Fitting an antibody Fv to a charged site on a viral phosphatase-domain protein

This site mixes acidic side chains, a few arginines and exposed backbone with small nonpolar patches. A binder has to replace the water around those polar groups with suitable partners while also fitting closely against the surface. The target was a tyrosine specific protein phosphatases domain-containing protein from unclassified Caudoviricetes. All the structures here were computer models, and the binding outcomes were predicted from them rather than measured.

Target sequence: MSIVSVKVTRKRKGVIYVPRGVGCAVNPGTNLISIEYNRADNYGIDDGVNVFEIDGFDNPINSRNAELVEWVKACNGENIVVHCEMGMKRSKQVALWIIEHFGYHMMDTIEFQRPGDGNWVRYNRYRSGE

Starting Fv: VH: EVQLVESGGGLVQPGGSLRLSCAASGYTLSFFPMHWVRQAPGKGLEWVGYNYLSRGKTNYNEKFKGRFTISSDKSKNTAYLQMNSLRAEDTAVYYCSRNGPGRSLDYWGQGTLVTVSS VL: DIQMTQSPSSLSASVGDRVTITCRASQAISSYLAWYQQKPGKAPKLLIYSADKLQTGVPSRFSGSGSGTDFTLTISSLQPEDFATYYCQEGLSYPLTFGQGTKVEIK

Computed backbone of the complex, before any changes:
């Protein structure tokens, strides 16, 4: 039996919203919007992650709109991860805003490699079995 | 469009000092780490360090710690490499480059030559 | 520190040849590997990031493969403008380290 290989064009402009545990574990070079109450360093986010920090006490779209627009443009169509504590309301609001204003699409999954053991982890936004 | 332009290279005597600049345009420099990489004549590439201005992070190749200082000025959208106690083996073209996916270096300046010679 | 070893150090090939350059890391680096092309007197240019992802604007004849410790850059049909030195670079940890380079000469 022959297997037909299909060339898959790399998808651009993907955005996903995730809880803190996933957002803080993303690999170097990831573009991350962090909606938290402290600086990214206090959550152990790797030094090589490109982070835009949104104060968890602010309305995420209104308080820093101009800077956020510049940051998203600087990502140059690469994928963006958005997290807040639970990955349910604020991170979703920001992800949907990015979709609406920048023509991104919602990703269902993100994969990352754990630093300690090198095993790949896949996060699914719908939480498989839930 | 993203552009990086290094300047400040030149001839300097051993023991001297020199400050290199990397002017960024087309994006806000503080959004991403800015790396410095050097290349001695006819040799390969060597990482010097980076500054990540918005996260307050600076890191150095241990080989240069104490002699080189990396900084940035947000108002000028410019990164700096201060080199002190220069030696002949510091002769190289010095590049700045922007942090990219997987810690690749996705945009580079043209480089500036530093020559350390008596 | 992670050491990156490229092979070969140099090669000569004809236009249209398939060219393969390898890079070995002294420890596993997952897929945190980039490939650069550098022409004389010019800055390096990013070709491949994350082991197998083609940078925007790079011709599709360039491809990357591998993970862990062993990585390959392939040029499927060598062109005259591909005369250059190629470097791999690991992005897993600091210091960032580069391979010693592979010089590709066109016959």
């Amino acid at each position: 039996m022959s297997i037909v290989s299909v060339k898959v064009t790399r998808k651009r402009k993907g955005v996903i919203y995730v809880p803190r545990g996933v957002g803080c574990a993303v690999n170097p070079g990831t573009n991350l919007i962090s909606i938290e109450y402290n600086r990214a360093d206090n959550y152990g986010i790797d030094d090589g992650v490109n982070v835009f920090e949104i104060d968890g006490f602010d309305n995420p779209i209104n308080s820093r709109n101009a800077e956020l627009v510049e940051w998203v443009k600087a990502c140059n169509g690469e994928n963006i991860v958005v997290h807040c504590e639970m990955g349910m309301k604020r991170s979703k609001q920001v992800a949907l805003w990015i979709i609406e204003h920048f023509g991104y699409h919602m990703m269902d999954t993100i994969e990352f490699q754990r630093p300690g053991d090198g095993n790949w982890v896949r996060y699914n936004r719908y939480r498989s079995g839930e | 469009e993203v552009q990086l332009v290094e300047s400040g290279g030149g001839l300097v005597q051993p023991g001297g000092s020199l400050r290199l600049s990397c002017a960024a345009s087309g994006y806000t420099l503080s959004f991403f780490p800015m790396h410095w990489v050097r290349q001695a004549p006819g040799k390969g590439l060597e990482w010097v360090g980076y500054n990540y201005l918005s996260r307050g992070k600076t890191n150095y190749n241990e080989k240069f710690k104490g002699r080189f200082t990396i900084s940035s000025d947000k108002s000028k959208n410019t990164a700096y490499l201060q080199m002190n106690s220069l030696r002949a083996e510091d002769t190289a073209v010095y590049y700045c480059s922007r942090n990219g996916p997987g810690r690749s270096l996705d945009y580079w300046g043209q480089g500036t030559l530093v020559t350390v010679s008596s | 520190d992670i050491q990156m070893t490229q092979s070969p150090s140099s090669l000569s090939a004809s236009v249209g040849d398939r060219v393969t350059i390898t890079c070995r890391a002294s420890q596993a680096i997952s897929s945190y590997l980039a490939w650069y092309q550098q022409k004389p007197g010019k800055a390096p240019k990013l070709l491949i990031y994350s082991a197998d992802k083609l940078q925007t604007g790079v011709p599709s004849r360039f491809s990357g493969s591998g993970s862990g410790t062993d990585f390959t850059l392939t040029i499927s049909s060598l062109q005259p403008e591909d005369f250059a030195t190629y470097y791999c670079q690991e992005g897993l940890s600091y210091p960032l380290t580069f391979g010693q380079g592979t010089k590709v000469e066109i016959k």

Numbering runs sequentially along each chain and follows no antibody scheme. Each candidate was built on the best design so far, called the template, and compared with it.

The first candidate changed Y to N at position 27 and Y to W at position 52, both in VH, and its predicted affinity fell sharply. VH Y27 in CDR-H1 had only grazed target A74, while VH Y52 in CDR-H2 had hydrogen bonded to the backbone of target V49 and V51. The variant could not be placed reliably. Tryptophan is larger and has no hydroxyl, a plausible problem, but the two effects could not be separated.

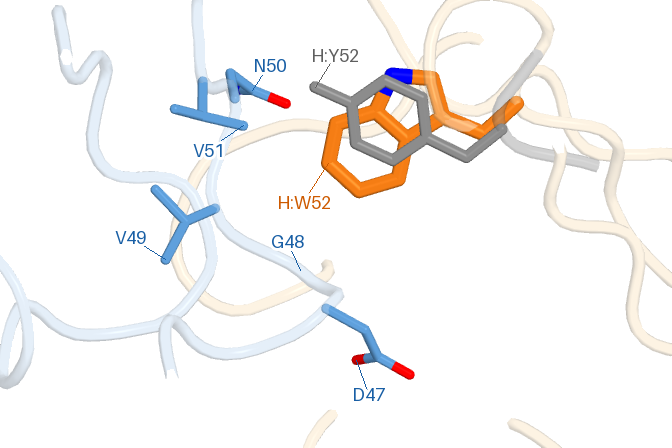
VH Y to W at position 52 near target V49, N50 and V51, with the old side chain gray, the new one orange and target residues blue. Here and below, any dashes link polar atoms that lie close in one sampled model; the text counts only contacts that most of the models share.

The bottom line on F to N at VH position 31 with Y to V at VL position 32 was much poorer predicted binding. VH F31 had rested on the target helix at E70 and W71, and VL Y32 had hydrogen bonded to target N27 and covered P28. No dependable complex emerged. Both edits removed an aromatic ring from the interface, so either could have been responsible.

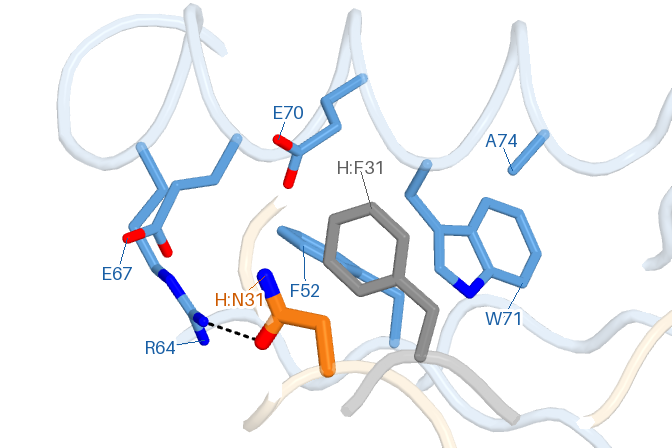
VH F to N at position 31 near target E67, E70, W71 and A74.

Against the template, the candidate with Y to F at VH position 50 and Y to R at VL position 49 won on predicted affinity. VH position 50 gave up its hydrogen bond to target D47 and kept only a light touch. VL position 49, a framework residue that had just brushed target E78, now formed a salt bridge with it, and VL T56 gained a hydrogen bond to target R12. The new charge pair was an appealing explanation, though neither edit was tested alone. Both went into the template.

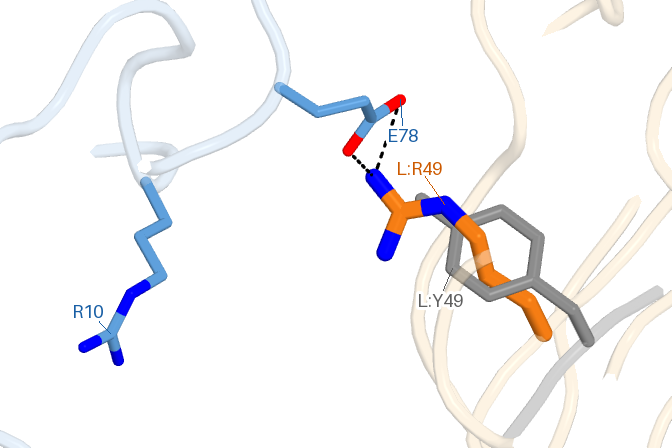
VL Y to R at position 49 near target R10 and E78.

For predicted binding, S to G at VL position 31 was neutral. This CDR-L1 serine had scarcely reached target W120, and glycine made no lasting contact. There was apparently little to lose, and the template kept serine.

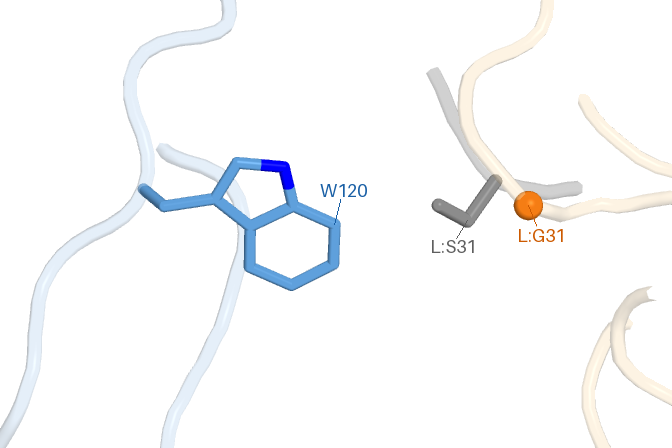
VL S to G at position 31 near target W120.

With R to L at VH position 98, the binder was predicted to bind far less tightly. The arginine, at the base of CDR-H3, had hydrogen bonded to the backbone of target A74. Leucine cannot donate such a bond from its side chain, and the variant had no trustworthy docked arrangement.

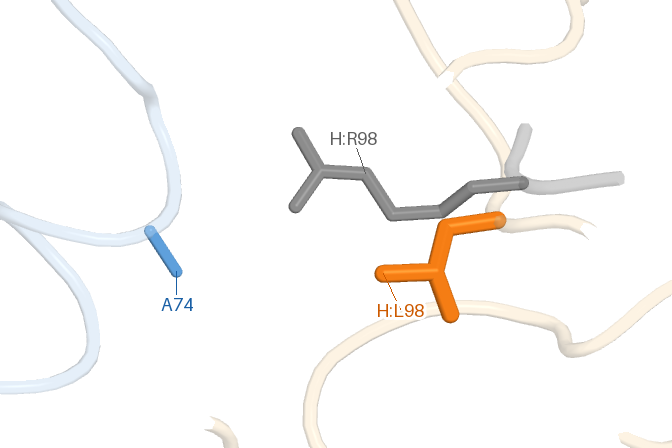
VH R to L at position 98 near target A74.

Another candidate modified the same spot, R to W at VH position 98, and computed affinity dropped steeply. Again the model gave no reliable placement. Tryptophan has a donor, but it is fixed in a bulky ring, so reaching the backbone of target A74 probably depended on arginine's length and flexibility.

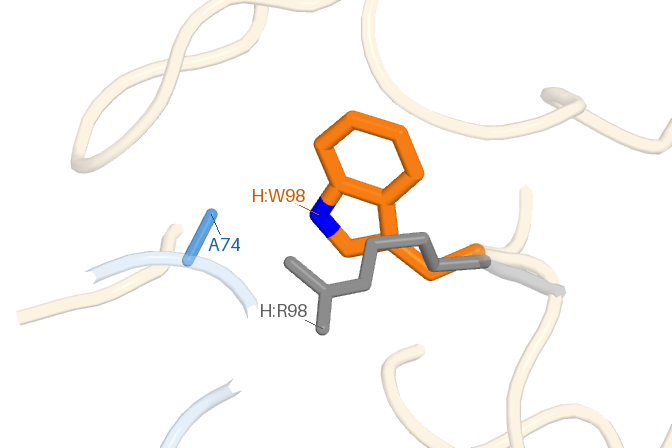
VH R to W at position 98 near target A74.

The net result of R to F at VH position 98 with S to F at VL position 30 was poorer predicted binding. VH F98 lost the bond to target A74 and found no steady replacement. VL F30 traded a hydrogen bond to target Q113 for packing against Q113, D117 and G118. That packing may have cushioned the loss of the arginine, but this pair alone could not show it. The template stayed unchanged.

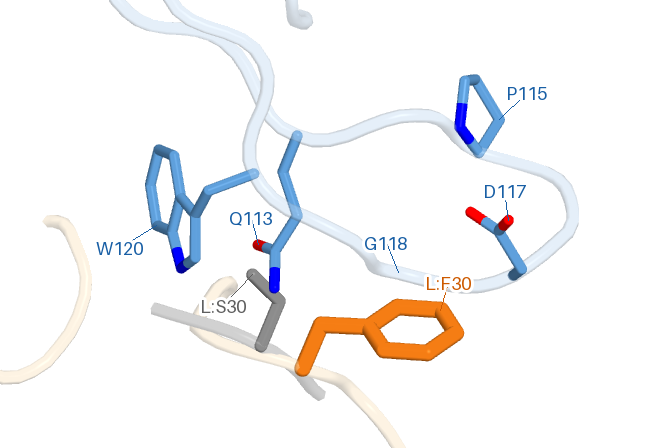
VL S to F at position 30 near target Q113, D117 and G118.

Compared with the template, Y to M at VH position 52 lost heavily on predicted affinity. The tyrosine had bonded to the backbone of target V49 and V51, and the methionine variant settled into no convincing complex. Together with the earlier tryptophan, this suggested that the site needed a ring holding a hydroxyl in just that place.

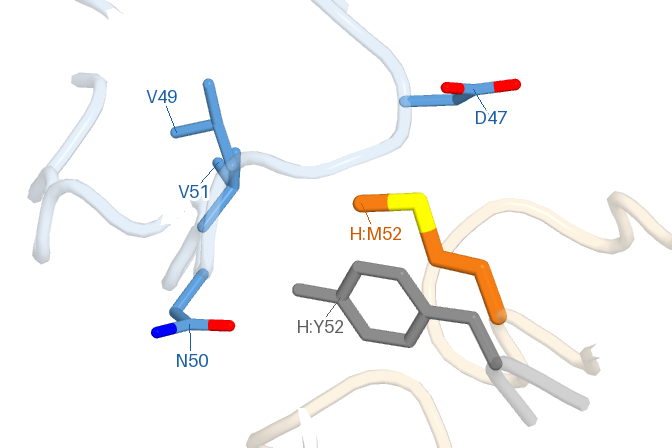
VH Y to M at position 52 near target V49, N50 and V51.

For modelled binding, F to L at VH position 31 was strongly detrimental. The phenylalanine had lain across target E67, E70 and W71, whereas the leucine variant could not be positioned with confidence. Since leucine is also hydrophobic, the helix probably needed the broad, flat ring, a reading that fitted the asparagine candidate too.

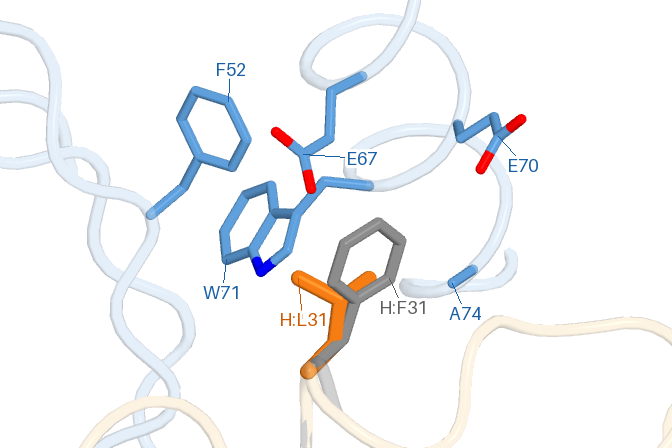
VH F to L at position 31, with the variant laid onto the earlier design's pose, near target E67, E70 and W71.

With P to Y at VH position 33 and R to K at VL position 49, the binder was expected to hold the target much less tightly. VH P33 had sat lightly against target N50, and VL R49 had paired with target E78. No reliable complex remained to inspect. Replacing a compact proline with tyrosine could crowd the interface or reshape CDR-H1, making it the likelier culprit, though it was not isolated.

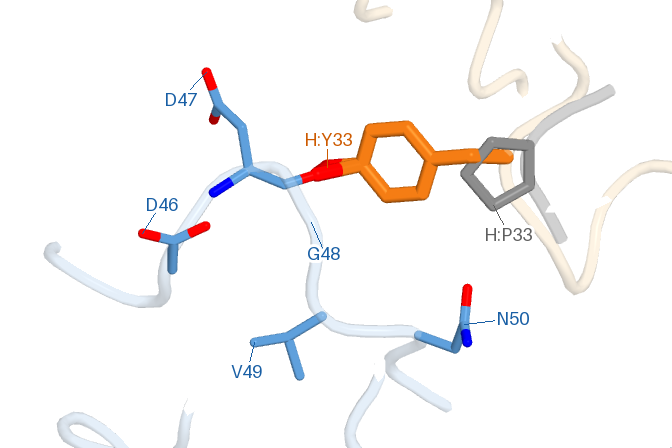
VH P to Y at position 33 near target G48, V49 and N50.

Through S to Y at VL position 30, the binder's predicted affinity rose. The serine's hydrogen bond to target Q113 gave way to ring packing on Q113, P115 and G118. Nearby, VL Y32 gained a bond to the backbone of target Q113, and both VL Y32 and VL L92 came to rest on target P115. A large ring seemed to seat this side of VL more fully, consistent with the packing seen for phenylalanine. The tyrosine was carried forward.

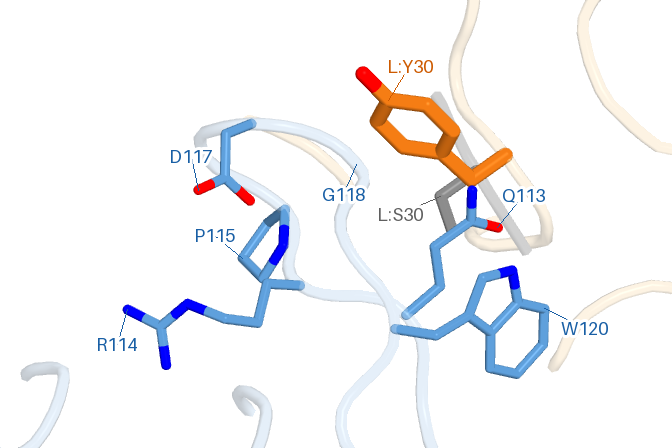
VL S to Y at position 30 near target Q113, P115 and G118.

The verdict on R to L at VH position 103 was improved predicted binding. This CDR-H3 arginine had packed on target P28 and formed a salt bridge with D46, and leucine kept only the packing. The contacts alone did not explain the gain. Possibly the salt bridge had not repaid the cost of desolvating and immobilizing an arginine, while a nonpolar side chain suited the proline. Leucine joined the template.

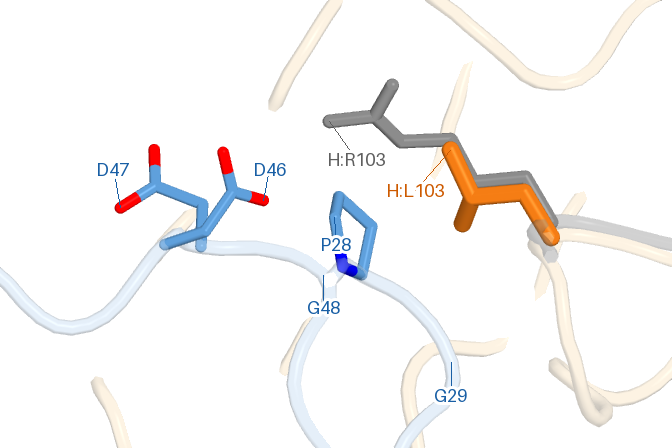
VH R to L at position 103 near target P28 and D46.

Set against the template, R to H at VH position 55 lost on computed affinity. The CDR-H2 arginine had formed a salt bridge with target D41, bonded to the backbone of I45, D46 and V49, and packed on D47 and V51. Histidine bonded to the backbone of target V51 and packed on V51 and E53. VH Y52 also lost its bond to target V49, and VH K57 its salt bridge with target D41. A shorter, mostly neutral side chain apparently could not hold this network together.

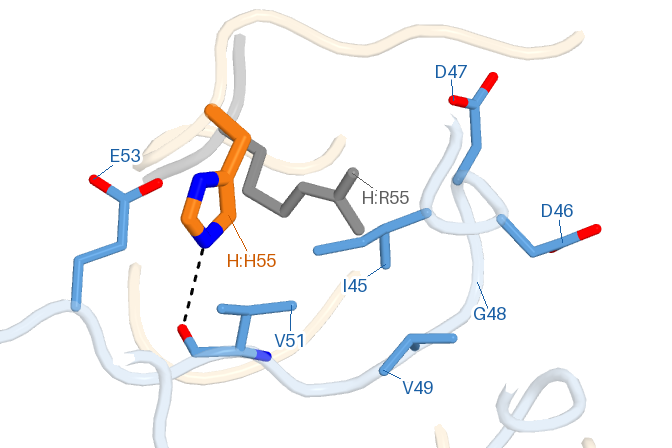
VH R to H at position 55 near target I45, D46, V49, V51 and E53.

For predicted binding, T to R at VH position 28 with R to K at VL position 49 was beneficial. In CDR-H1, a hydrogen bond to target E70 became a salt bridge, while VL K49 preserved the pairing with target E78. The added charge pair may have driven the gain, but the edits were not separated. Lysine was at least tolerable here, which cast further suspicion on the earlier tyrosine at VH position 33. Both edits were kept.

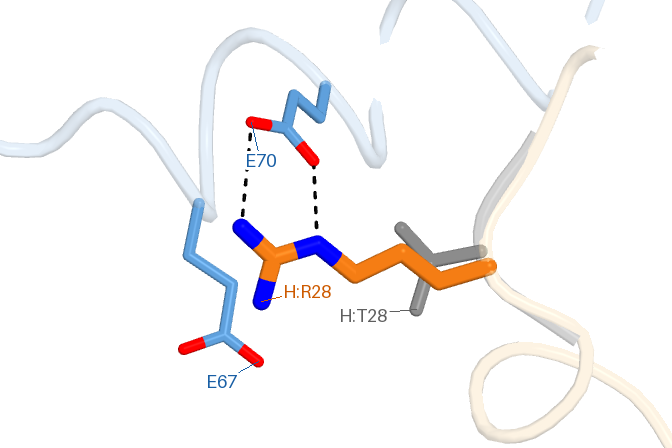
VH T to R at position 28 near target E67 and E70.

With L to I at VH position 103, the binder was predicted to bind about as tightly. Both isomers packed on target P28, although VH Y52 lost its packing on target N50. Nonpolar character seemed to matter more than branching, and leucine stayed.

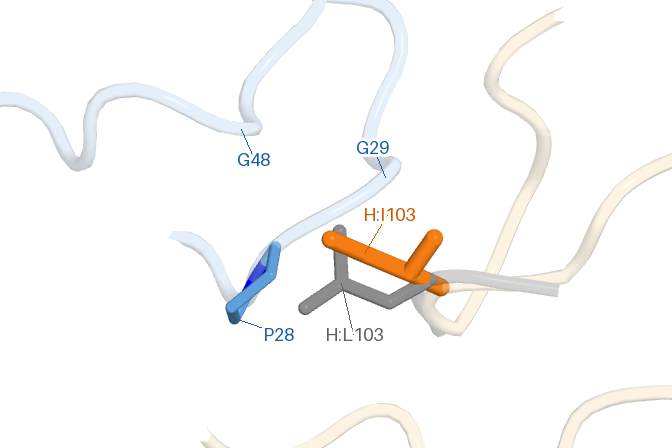
VH L to I at position 103 near target P28, G29 and G48.

When the edit was T to W at VL position 56, computed affinity held steady. The CDR-L2 threonine had hydrogen bonded to target R12 and packed against it, while tryptophan packed on R12 and N76 without the bond. Extra surface may have balanced the lost polar contact. The template retained threonine.

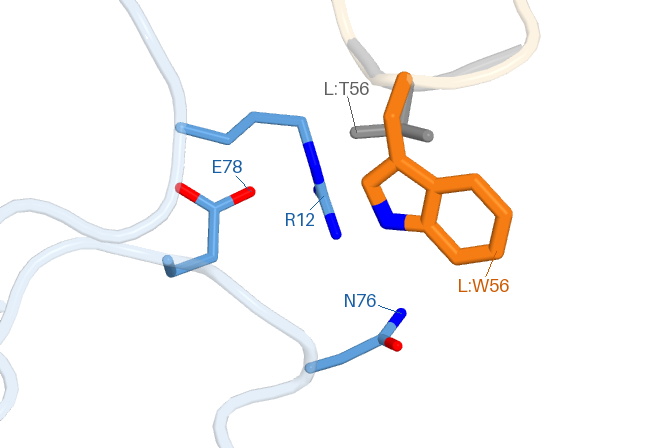
VL T to W at position 56 near target R12 and N76.

The upshot of F to N at position 32 and Y to P at position 107, both in VH, was far poorer predicted binding. VH F32 had covered target N50, A74 and C75, but asparagine reached only N50, through packing and a hydrogen bond. VH P107 made no stable contact where tyrosine had bonded to target N76, and VH R98 lost its bond to target A74. Lost packing and a proline-distorted CDR-H3 could each have contributed, and neither edit was kept.

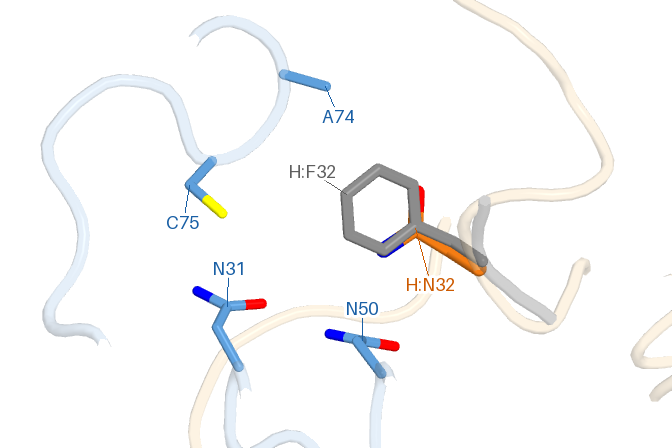
VH F to N at position 32 near target N50, A74 and C75.

The best design overall therefore carried R28, F50 and L103 in VH and Y30 and K49 in VL. It was predicted to bind far better than the starting Fv, with a confidently modelled interface.

Final Fv: VH: EVQLVESGGGLVQPGGSLRLSCAASGYRLSFFPMHWVRQAPGKGLEWVGFNYLSRGKTNYNEKFKGRFTISSDKSKNTAYLQMNSLRAEDTAVYYCSRNGPGLSLDYWGQGTLVTVSS VL: DIQMTQSPSSLSASVGDRVTITCRASQAIYSYLAWYQQKPGKAPKLLIKSADKLQTGVPSRFSGSGSGTDFTLTISSLQPEDFATYYCQEGLSYPLTFGQGTKVEIK

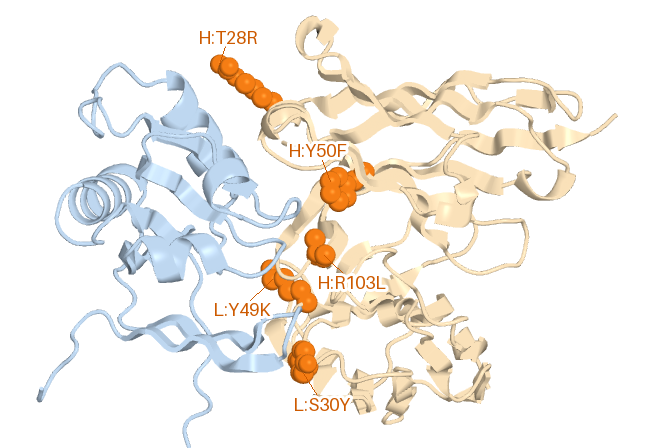
The whole final complex, with the target pale blue, the binder pale orange and side chains that differ from the start as orange spheres.

The predictions favored a binder that kept its core anchors: VH F31 as a flat ring on the target helix, VH Y52 and R55 bonding to the backbone between target I45 and V51, and VH R98 reaching the backbone of target A74. They also favored positive side chains facing target D41, E70 and E78, although the support for VH R28 and VL position 49 came from paired edits. Target P28 suited leucine or isoleucine at VH position 103, even at the cost of a salt bridge, and the target loop around P115 suited tyrosine at VL position 30. VL positions 31 and 56 tolerated the changes tried. The models argued against replacing the anchors, even with loosely similar residues, and more tentatively against bulk at VH position 33 or removing the rings at VH positions 32 and 107 and VL position 32.